Student: The target is large ribosomal subunit protein eL18: MVRKITKTNPNLIKLIRNLRKKSSQEGAAIWKDVARRLERPTRNRAAVNISKINRHSDEDETVLVPGKVLGSGNLDHRVQVVALSFSQTARDKIERAGGECLTLGKIVEENPAIKNIKIIE

The starting antibody Fv, with heavy (HC) and light (LC) chains each numbered sequentially, is: VH: QVQLVQSGAEVKKPGASVKVSCKASGYFMTYAKINWVRQAPGQGLEWMGWIHLQSGITDYAQKVQGRVTMTADTSTSTAYMDLRSLRSDDTAVYYCARFPFGPLGPEKAVWGQGTTVTVSS VL: DIVMTQTPLSLSVTPGQPASISCKSSQSLLLSNGKNLLYWYLQKPGQPPQLLIYEGSKRFSGVPDRFSGSGSGTDFTLKISRVEAEDVGIYYCMQDFTLPPTFGQGTKVEIK

Computed backbone of the complex, before any changes:
């Protein structure tokens, strides 16, 4: 069942639209899938702790969370993380492990050619 | 296109300090990790540490731990490397660089032009 | 720390002839997704290092096709099929697989 965007947050609406555009331009279904996941009500949107990223990622992988990354748990290896948003604790833990944090807004703005992305939710 | 523009050459006496600047231009890099690498005359490349521009989180090479401080000014997109208690063997060209590893891919990899620091009595 | 060992440390090459540089790491640089986090740089006289090859074998934008990288895991090779005068400088391999990033000792390439 396709749900229309009824949110009042214009930045999220624009992000979702631009992710669908990126999917079409690249022929890459992942961005359309991420856009669909972001259309979910906030209570159903991904909220992923560092501990889950640690368990489900290998050294130097790029992972995508279609929601917020939270700071609970430990990270024992370097990962690159793309997400809608990060808590300050989550950002600090990722960066101390040598990784980088990139928001989905920056993905749309910079339009990088990222390959081999693993979705974690 | 991103460029890293460094401050000019410095001549210092032993025991002094030097502060090298590295300004990112061409696009906003507040989420970037900036590496500092030096090269003594006739020698190879030696990594000194890195700083995440947005958070200010750093990691320093063991050899310079205690003598180096890396900082950032996000309002000017400028990273700084302050090396204290200079010795003659600190004479080197100091580079700032963004390495190819990261969610933005290798296209954003770049090196500054280098800053020659000469330490002599 | 991962130790990066380059051989040879110096090459003197007749113009138009091939050159080959070996880089060996003290542990594997191969990710589970098949990428090798191994990079080749050229530092021309008086210039900062410039990226030639990333992920072991991929040529960076603007780099001539006479440069090629090969190898996987711990053993990597940079080849120049036909050395030109502008290729003079010091070649470095670098790993960014684990912290801290480390460089090989460098290979100086000269024209005879």
């Amino acid at each position: 069942m396709v749900r229309k965007i009824t949110k009042t947050n214009p930045n999220l609406i624009k992000l979702i639209r631009n992710l669908r555009k990126k999917s079409s331009q690249e022929g890459a279904a992942i961005w359309k899938d991420v856009a669909r996941r972001l259309e979910r009500p906030t209570r159903n949107r991904a909220a992923v702790n560092i501990s889950k990223i640690n368990r489900h990622s290998d050294e130097d992988e790029t992972v995508l969370v279609p929601g917020k990354v939270l700071g609970s748990g430990n990270l024992d290896h370097r990962v690159q993380v793309v997400a809608l948003s990060f808590s300050q604790t989550a950002r600090d833990k990722i960066e101390r492990a040598g990784g980088e944090c990139l928001t989905l807004g920056k993905i749309v703005e910079e339009n990088p050619a990222i390959k081999n992305i693993k979705i974690i939710e | 296109q991103v460029q890293l523009v460094q401050s000019g050459a410095e001549v210092k006496k032993p025991g002094a300090s030097v502060k090298v600047s590295c300004k990112a231009s061409g696009y906003f890099m507040t989420y970037a990790k900036i590496n500092w690498v030096r090269q003594a005359p006739g020698q190879g490349l030696e990594w000194m540490g890195w700083i995440h521009l947005q958070s200010g989180i750093t990691d320093y090479a063991q050899k310079v731990q205690g003598r180096v401080t890396m900082t950032a000014d996000t309002s000017t997109s400028t990273a700084y490397m302050d090396l204290r208690s200079l010795r003659s063997d600190d004479t080197a060209v100091y580079y700032c660089a963004r390495f190819p590893f990261g969610p933005l891919g290798p296209e954003k990899a770049v090196w500054g032009q280098g800053t020659t620091v000469t330490v002599s009595s | 720390d991962i130790v990066m060992t380059q051989t040879p440390l110096s090459l003197s090459v007749t113009p138009g002839q091939p050159a080959s540089i070996s880089c060996k790491s003290s542990q594997s640089l191969l990710l589970s997704n098949g990428k090798n986090l191994l990079y080749w740089y050229l530092q021309k006289p008086g210039q900062p290092p410039q990226l030639l090859i990333y992920e072991g074998s991929k040529r960076f934008s603007g780099v001539p096709d006479r440069f090629s990288g090969s190898g996987s895991g711990t053993d990597f090779t940079l080849k120049i099929s036909r050395v030109e005068a502008e290729d003079v400088g010091i070649y470095y391999c670098m790993q960014d697989f684990t912290l801290p990033p480390t460089f090989g000792q460098g290979t100086k390439v000269e024209i005879k």

Tutor: Every structure and outcome here reflects a computed view of the interface, not an experiment.

Student: HC H52 hydrogen-bonds to target E95's backbone, and LC D96 salt-bridges target R78. Is binding preserved, improved or reduced following HC H52L with LC D96Y?

Tutor: Reduced, in the prediction, so we keep the starting design. The mutant cannot be placed reliably, leaving its contacts unknown, and neither mutation can be blamed alone.

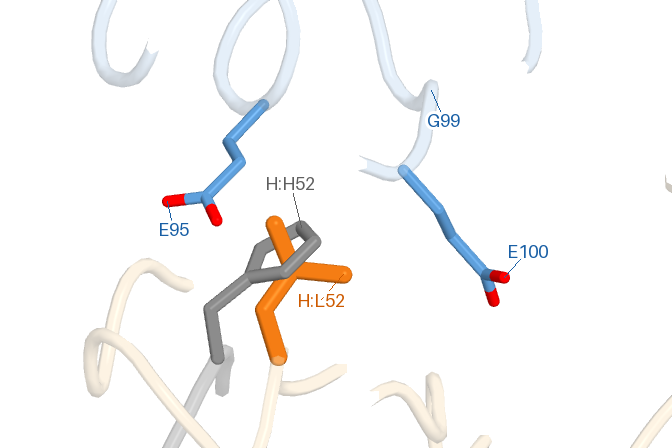
HC H52L near target E95, G99 and E100, with the old side chain gray, the new one orange and target residues blue. Here and below, any dashes link polar atoms that lie close in one sampled model; the text follows the consensus of the predictions, so the two can differ.

Student: HC P103 rests against target Q80, E100 and L102, and LC L31 against target D60. Does HC P103L with LC L31R weaken binding?

Tutor: No, predicted binding strengthens greatly, and both carry forward. The leucine adds target T62 and V82, plus a backbone hydrogen bond to E100. The arginine salt-bridges target E59 and D60. Fuller packing and complementary charge may both contribute.

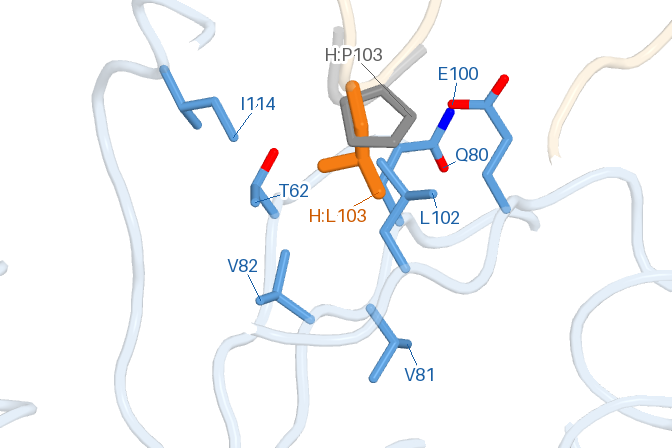
HC P103L among target T62, Q80, V82, E100 and L102.

Student: LC L37 only grazes target D60 and R78. Is complex formation favoured or disfavoured by LC L37K?

Tutor: Neither, as modelled, so leucine stays. Lysine pairs with target D60 but approaches the positive R78, so attraction and repulsion may cancel.

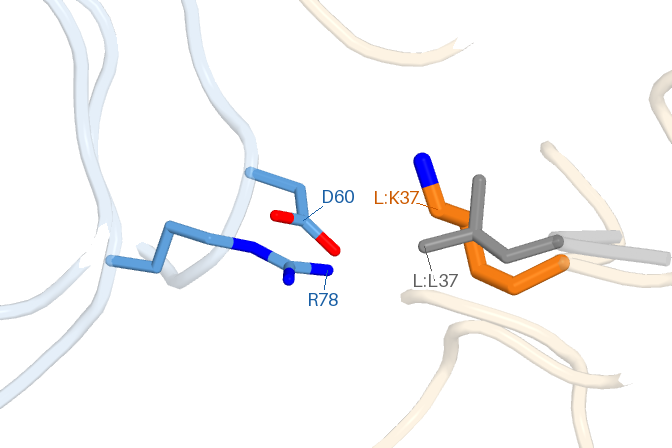
LC L37K beside target D60 and R78.

Student: HC L103 covers target T62, Q80, V82, E100 and L102. What's the likely effect of HC L103I?

Tutor: A slight predicted gain, making this the best design so far. Isoleucine keeps the backbone bond and trades target T62 for I114. Its earlier branching may suit this strand surface better.

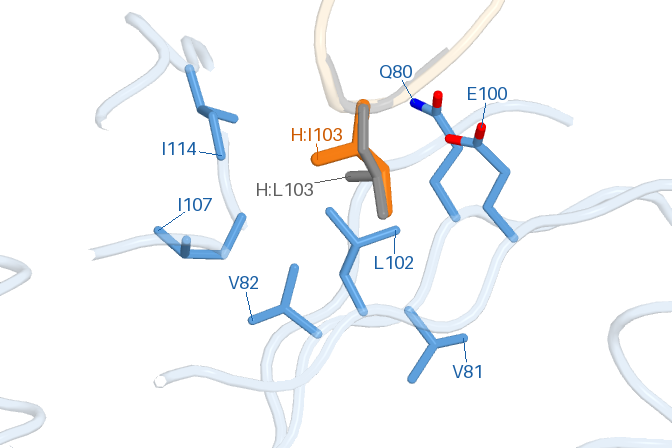
HC L103I among target Q80, V82, E100, L102 and I114.

Student: HC K108 salt-bridges target E110. HC K108L would impair recognition. True?

Tutor: Not true; predicted recognition stays steady, and we keep lysine. Leucine makes no lasting target contact, but HC F28 now meets target L102 and K106, perhaps compensating.

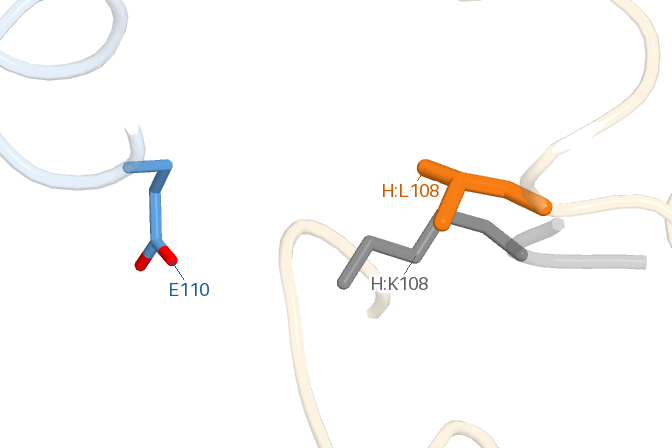
HC K108L near target E110.

Student: Explain briefly how HC K108N, replacing that same partner of target E110, changes binding.

Tutor: It erodes predicted binding and is dropped. The bridge disappears, and HC L104 leaves target L102 and E110. Since the leucine mutant tolerates losing the bridge, that loss alone cannot explain this.

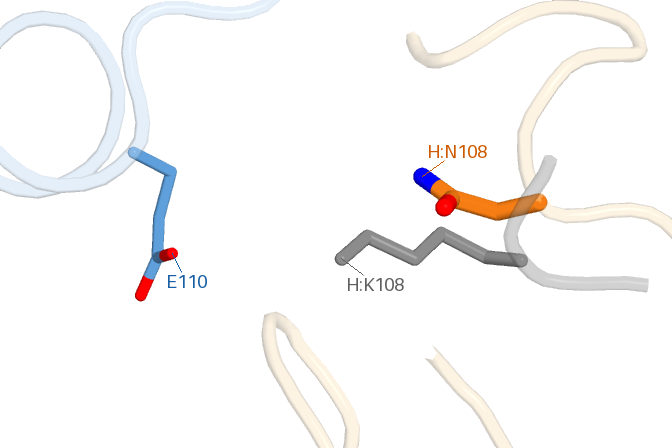
HC K108N near target E110.

Student: HC I103 sits against target Q80, V82, E100, L102 and I114. Is binding preserved, improved or reduced following HC I103S?

Tutor: Reduced, by prediction. The antibody shifts, with serine hydrogen-bonding to target T62, Q80, K115 and N116. A small polar residue probably cannot replace isoleucine's nonpolar bulk, which we retain.

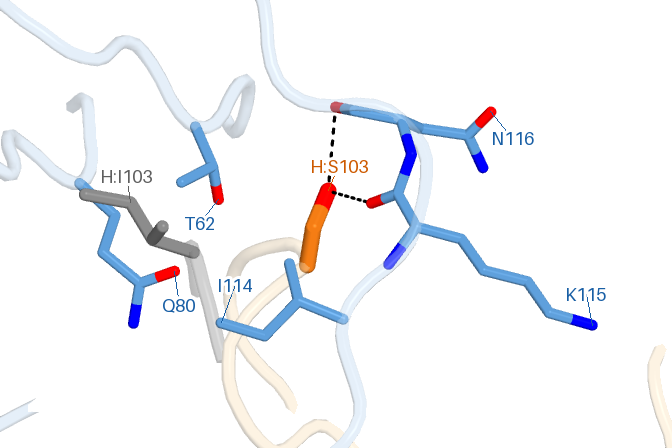
HC I103S near target T62, Q80, K115 and N116, with the old binder overlaid on the new pose.

Student: HC G102 lightly brushes target Q80 and E100. Does HC G102K weaken binding?

Tutor: No, modelled binding looks unaffected, and glycine stays. Lysine lies against target D60, Q80 and E100, but nears the like-charged R78, while HC F101 loses target D60 and R78. The gains and losses seem to balance.

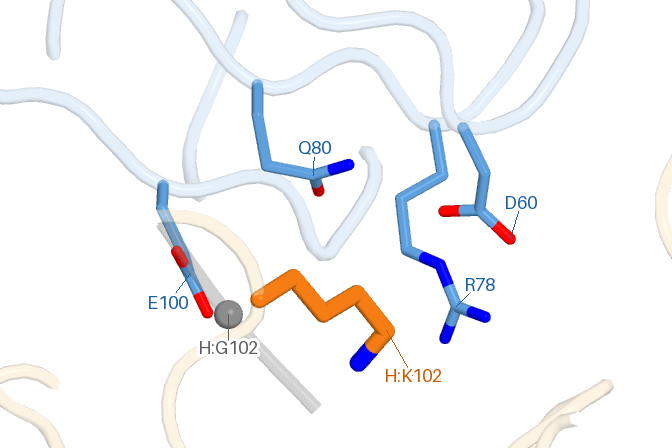
HC G102K among target D60, R78, Q80 and E100.

Student: HC H52 bonds to target E95's backbone, and HC I57 leans on the target helix at D92, E95 and R96. Is complex formation favoured or disfavoured by HC H52V with HC I57Q?

Tutor: Neither, in the prediction, so the pair is left behind. Valine touches target E95 without the hydrogen bond, and glutamine only skims the helix. New bonds from HC Y27 to target K106 and E110 may offset this.

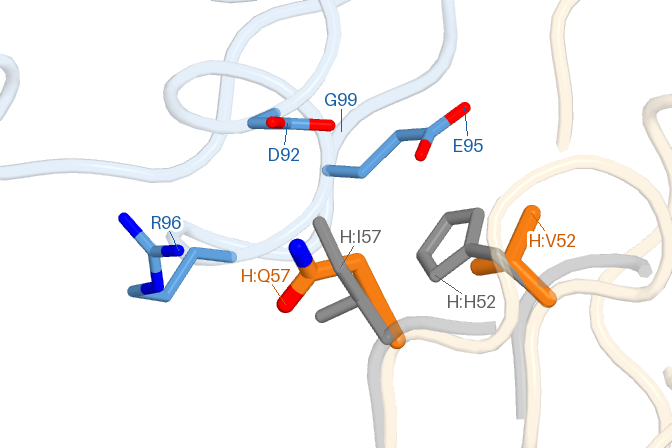
HC H52V and HC I57Q beside target D92, E95, R96 and G99.

Student: LC R31 bridges to target E59 and D60. What's the likely effect of reverting it with LC R31L?

Tutor: Likely a loss in computed binding, so arginine stays. Leucine touches only target D60 and forms no salt bridges. This isolates arginine's contribution and suggests the acidic loop rewards positive charge here.

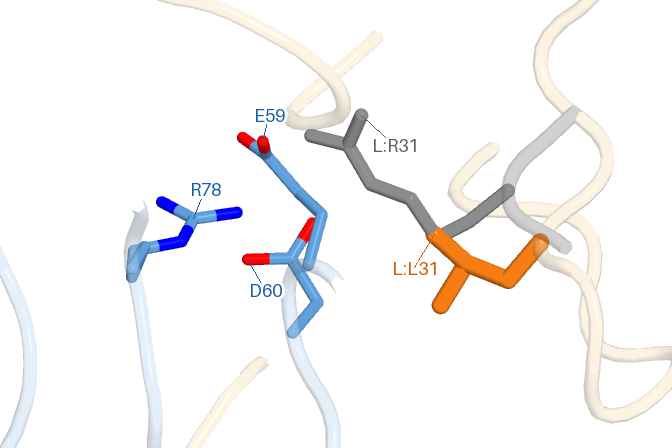
LC R31L near target E59, D60 and R78.

Student: LC R31N puts a polar residue at that same acidic pair. It would impair recognition. True?

Tutor: True, recognition is predicted to suffer, and again we keep arginine. Asparagine hydrogen-bonds to target D60, but a short neutral amide apparently cannot replace two salt bridges.

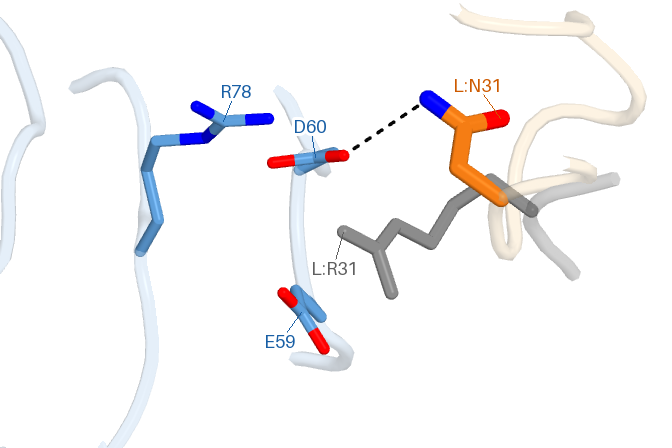
LC R31N near target E59, D60 and R78.

Student: HC I57 contacts target D92, E95 and R96. How does HC I57N change binding?

Tutor: It leaves predicted binding as is, so isoleucine remains. Asparagine hydrogen-bonds to target D92 and E95, plausibly an even trade for packing on this charged helix.

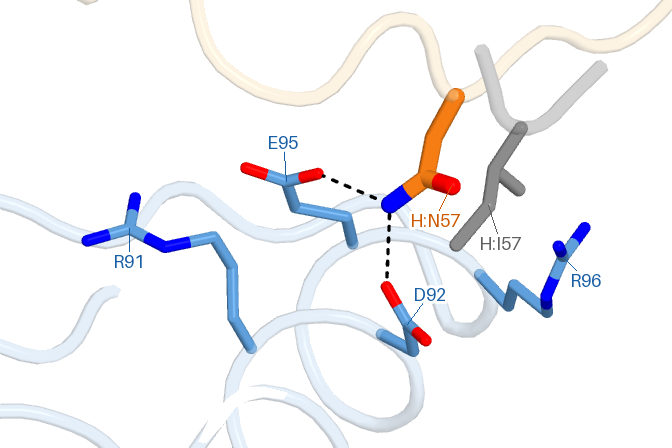
HC I57N beside target R91, D92, E95 and R96.

Student: Back to HC I103, on the target patch around V82 and L102. Is binding preserved, improved or reduced following HC I103R?

Tutor: Greatly reduced, as modelled, so it is discarded. The pose moves, arginine bonds to the backbone of target K115 and N116, and HC L104 loses target L102 and E110. The patch probably cannot accommodate a long charged side chain.

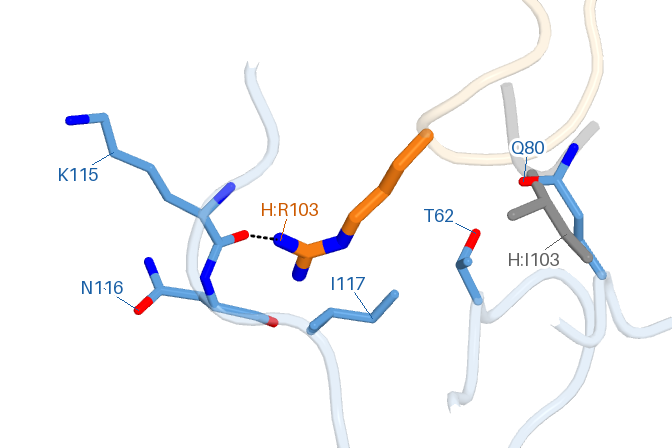
HC I103R near target T62, Q80, K115 and N116, with the old binder overlaid on the new pose.

Student: HC F101 lies against target D60, R78 and Q80. Does HC F101D weaken binding?

Tutor: No, it slightly strengthens predicted binding and joins the best design so far. Aspartate salt-bridges target R78, and its backbone bonds to Q80. These may just outweigh repulsion from target D60.

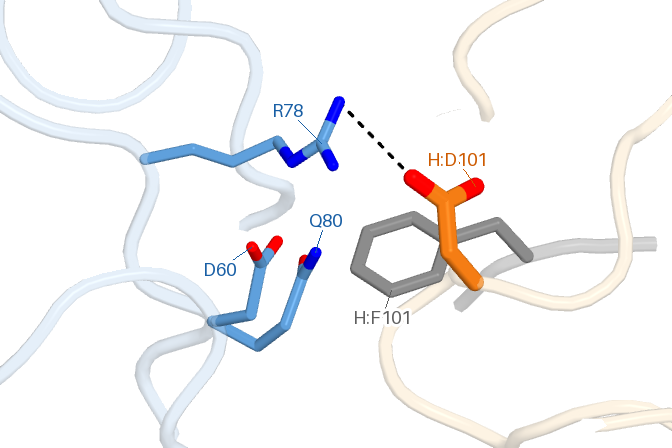
HC F101D among target D60, R78 and Q80.

Student: LC D96 holds target R78 through a salt bridge and a backbone hydrogen bond. Is complex formation favoured or disfavoured by LC D96Q?

Tutor: Disfavoured, by prediction, so aspartate stays. Glutamine keeps the backbone bond but loses the bridge, suggesting that the negative charge matters.

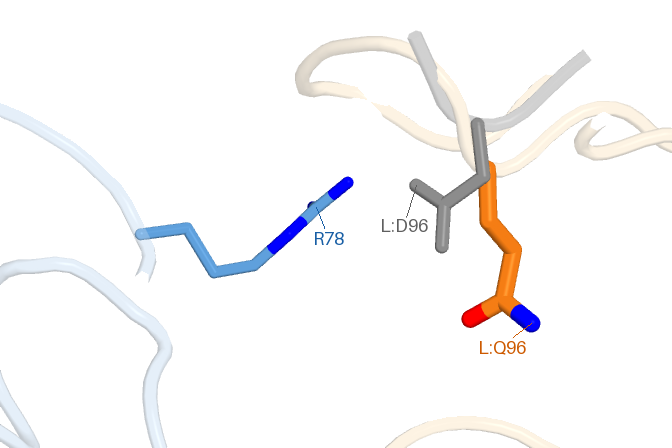
LC D96Q beside target R78.

Student: HC H52 still touches target E95 and bonds to its backbone. What's the likely effect of HC H52Y?

Tutor: Likely a slight gain in computed binding, and we keep it. Tyrosine hydrogen-bonds to the backbone of target E95, G98 and G99. Its longer reach may suit this glycine loop, where no side chains shield the backbone. Meanwhile, HC D101 loses its bridge to target R78.

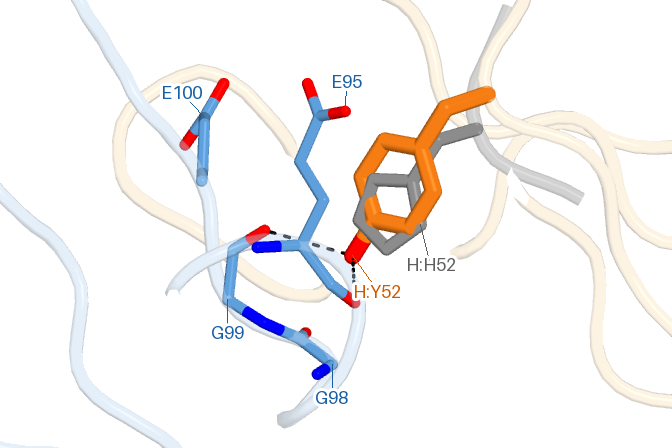
HC H52Y beside target E95, G98, G99 and E100.

Student: Which design is best overall?

Tutor: The one carrying HC H52Y, HC F101D, HC P103I and LC L31R. Its interface is modelled with confidence, and it is predicted to bind far better than the start: VH: QVQLVQSGAEVKKPGASVKVSCKASGYFMTYAKINWVRQAPGQGLEWMGWIYLQSGITDYAQKVQGRVTMTADTSTSTAYMDLRSLRSDDTAVYYCARFPDGILGPEKAVWGQGTTVTVSS VL: DIVMTQTPLSLSVTPGQPASISCKSSQSLLRSNGKNLLYWYLQKPGQPPQLLIYEGSKRFSGVPDRFSGSGSGTDFTLKISRVEAEDVGIYYCMQDFTLPPTFGQGTKVEIK

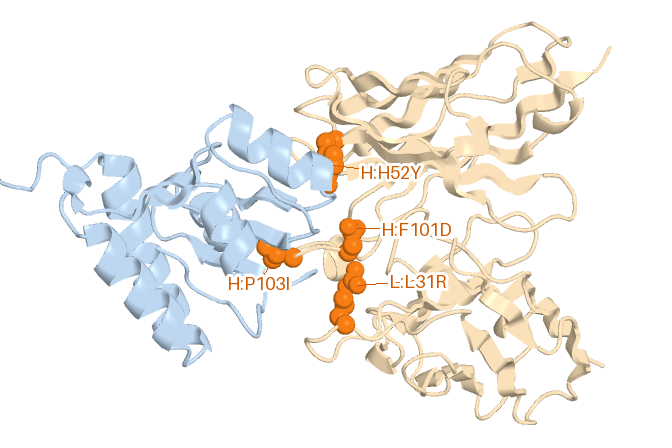
The whole final complex, with the target pale blue, the binder pale orange and side chains that differ from the start as orange spheres.

Student: What does this target want from a binder?

Tutor: The predictions favour a branched hydrophobic residue at HC 103, preferably isoleucine, against the target strands around Q80 and L102. They also favour matched charges nearby: arginine at LC 31 for target E59 and D60, and aspartate at LC 96 for target R78. Tyrosine at HC 52 and aspartate at HC 101 add smaller gains, though the latter's salt bridge does not persist.

They argue against serine or arginine at HC 103, neutral replacements at LC 31 or LC 96, and asparagine at HC 108, where lysine or leucine serves. HC 57 accepts either packing or hydrogen bonding. Adding lysine at LC 37 or HC 102 brings no predicted benefit, perhaps because reaching target D60 from there also means approaching R78.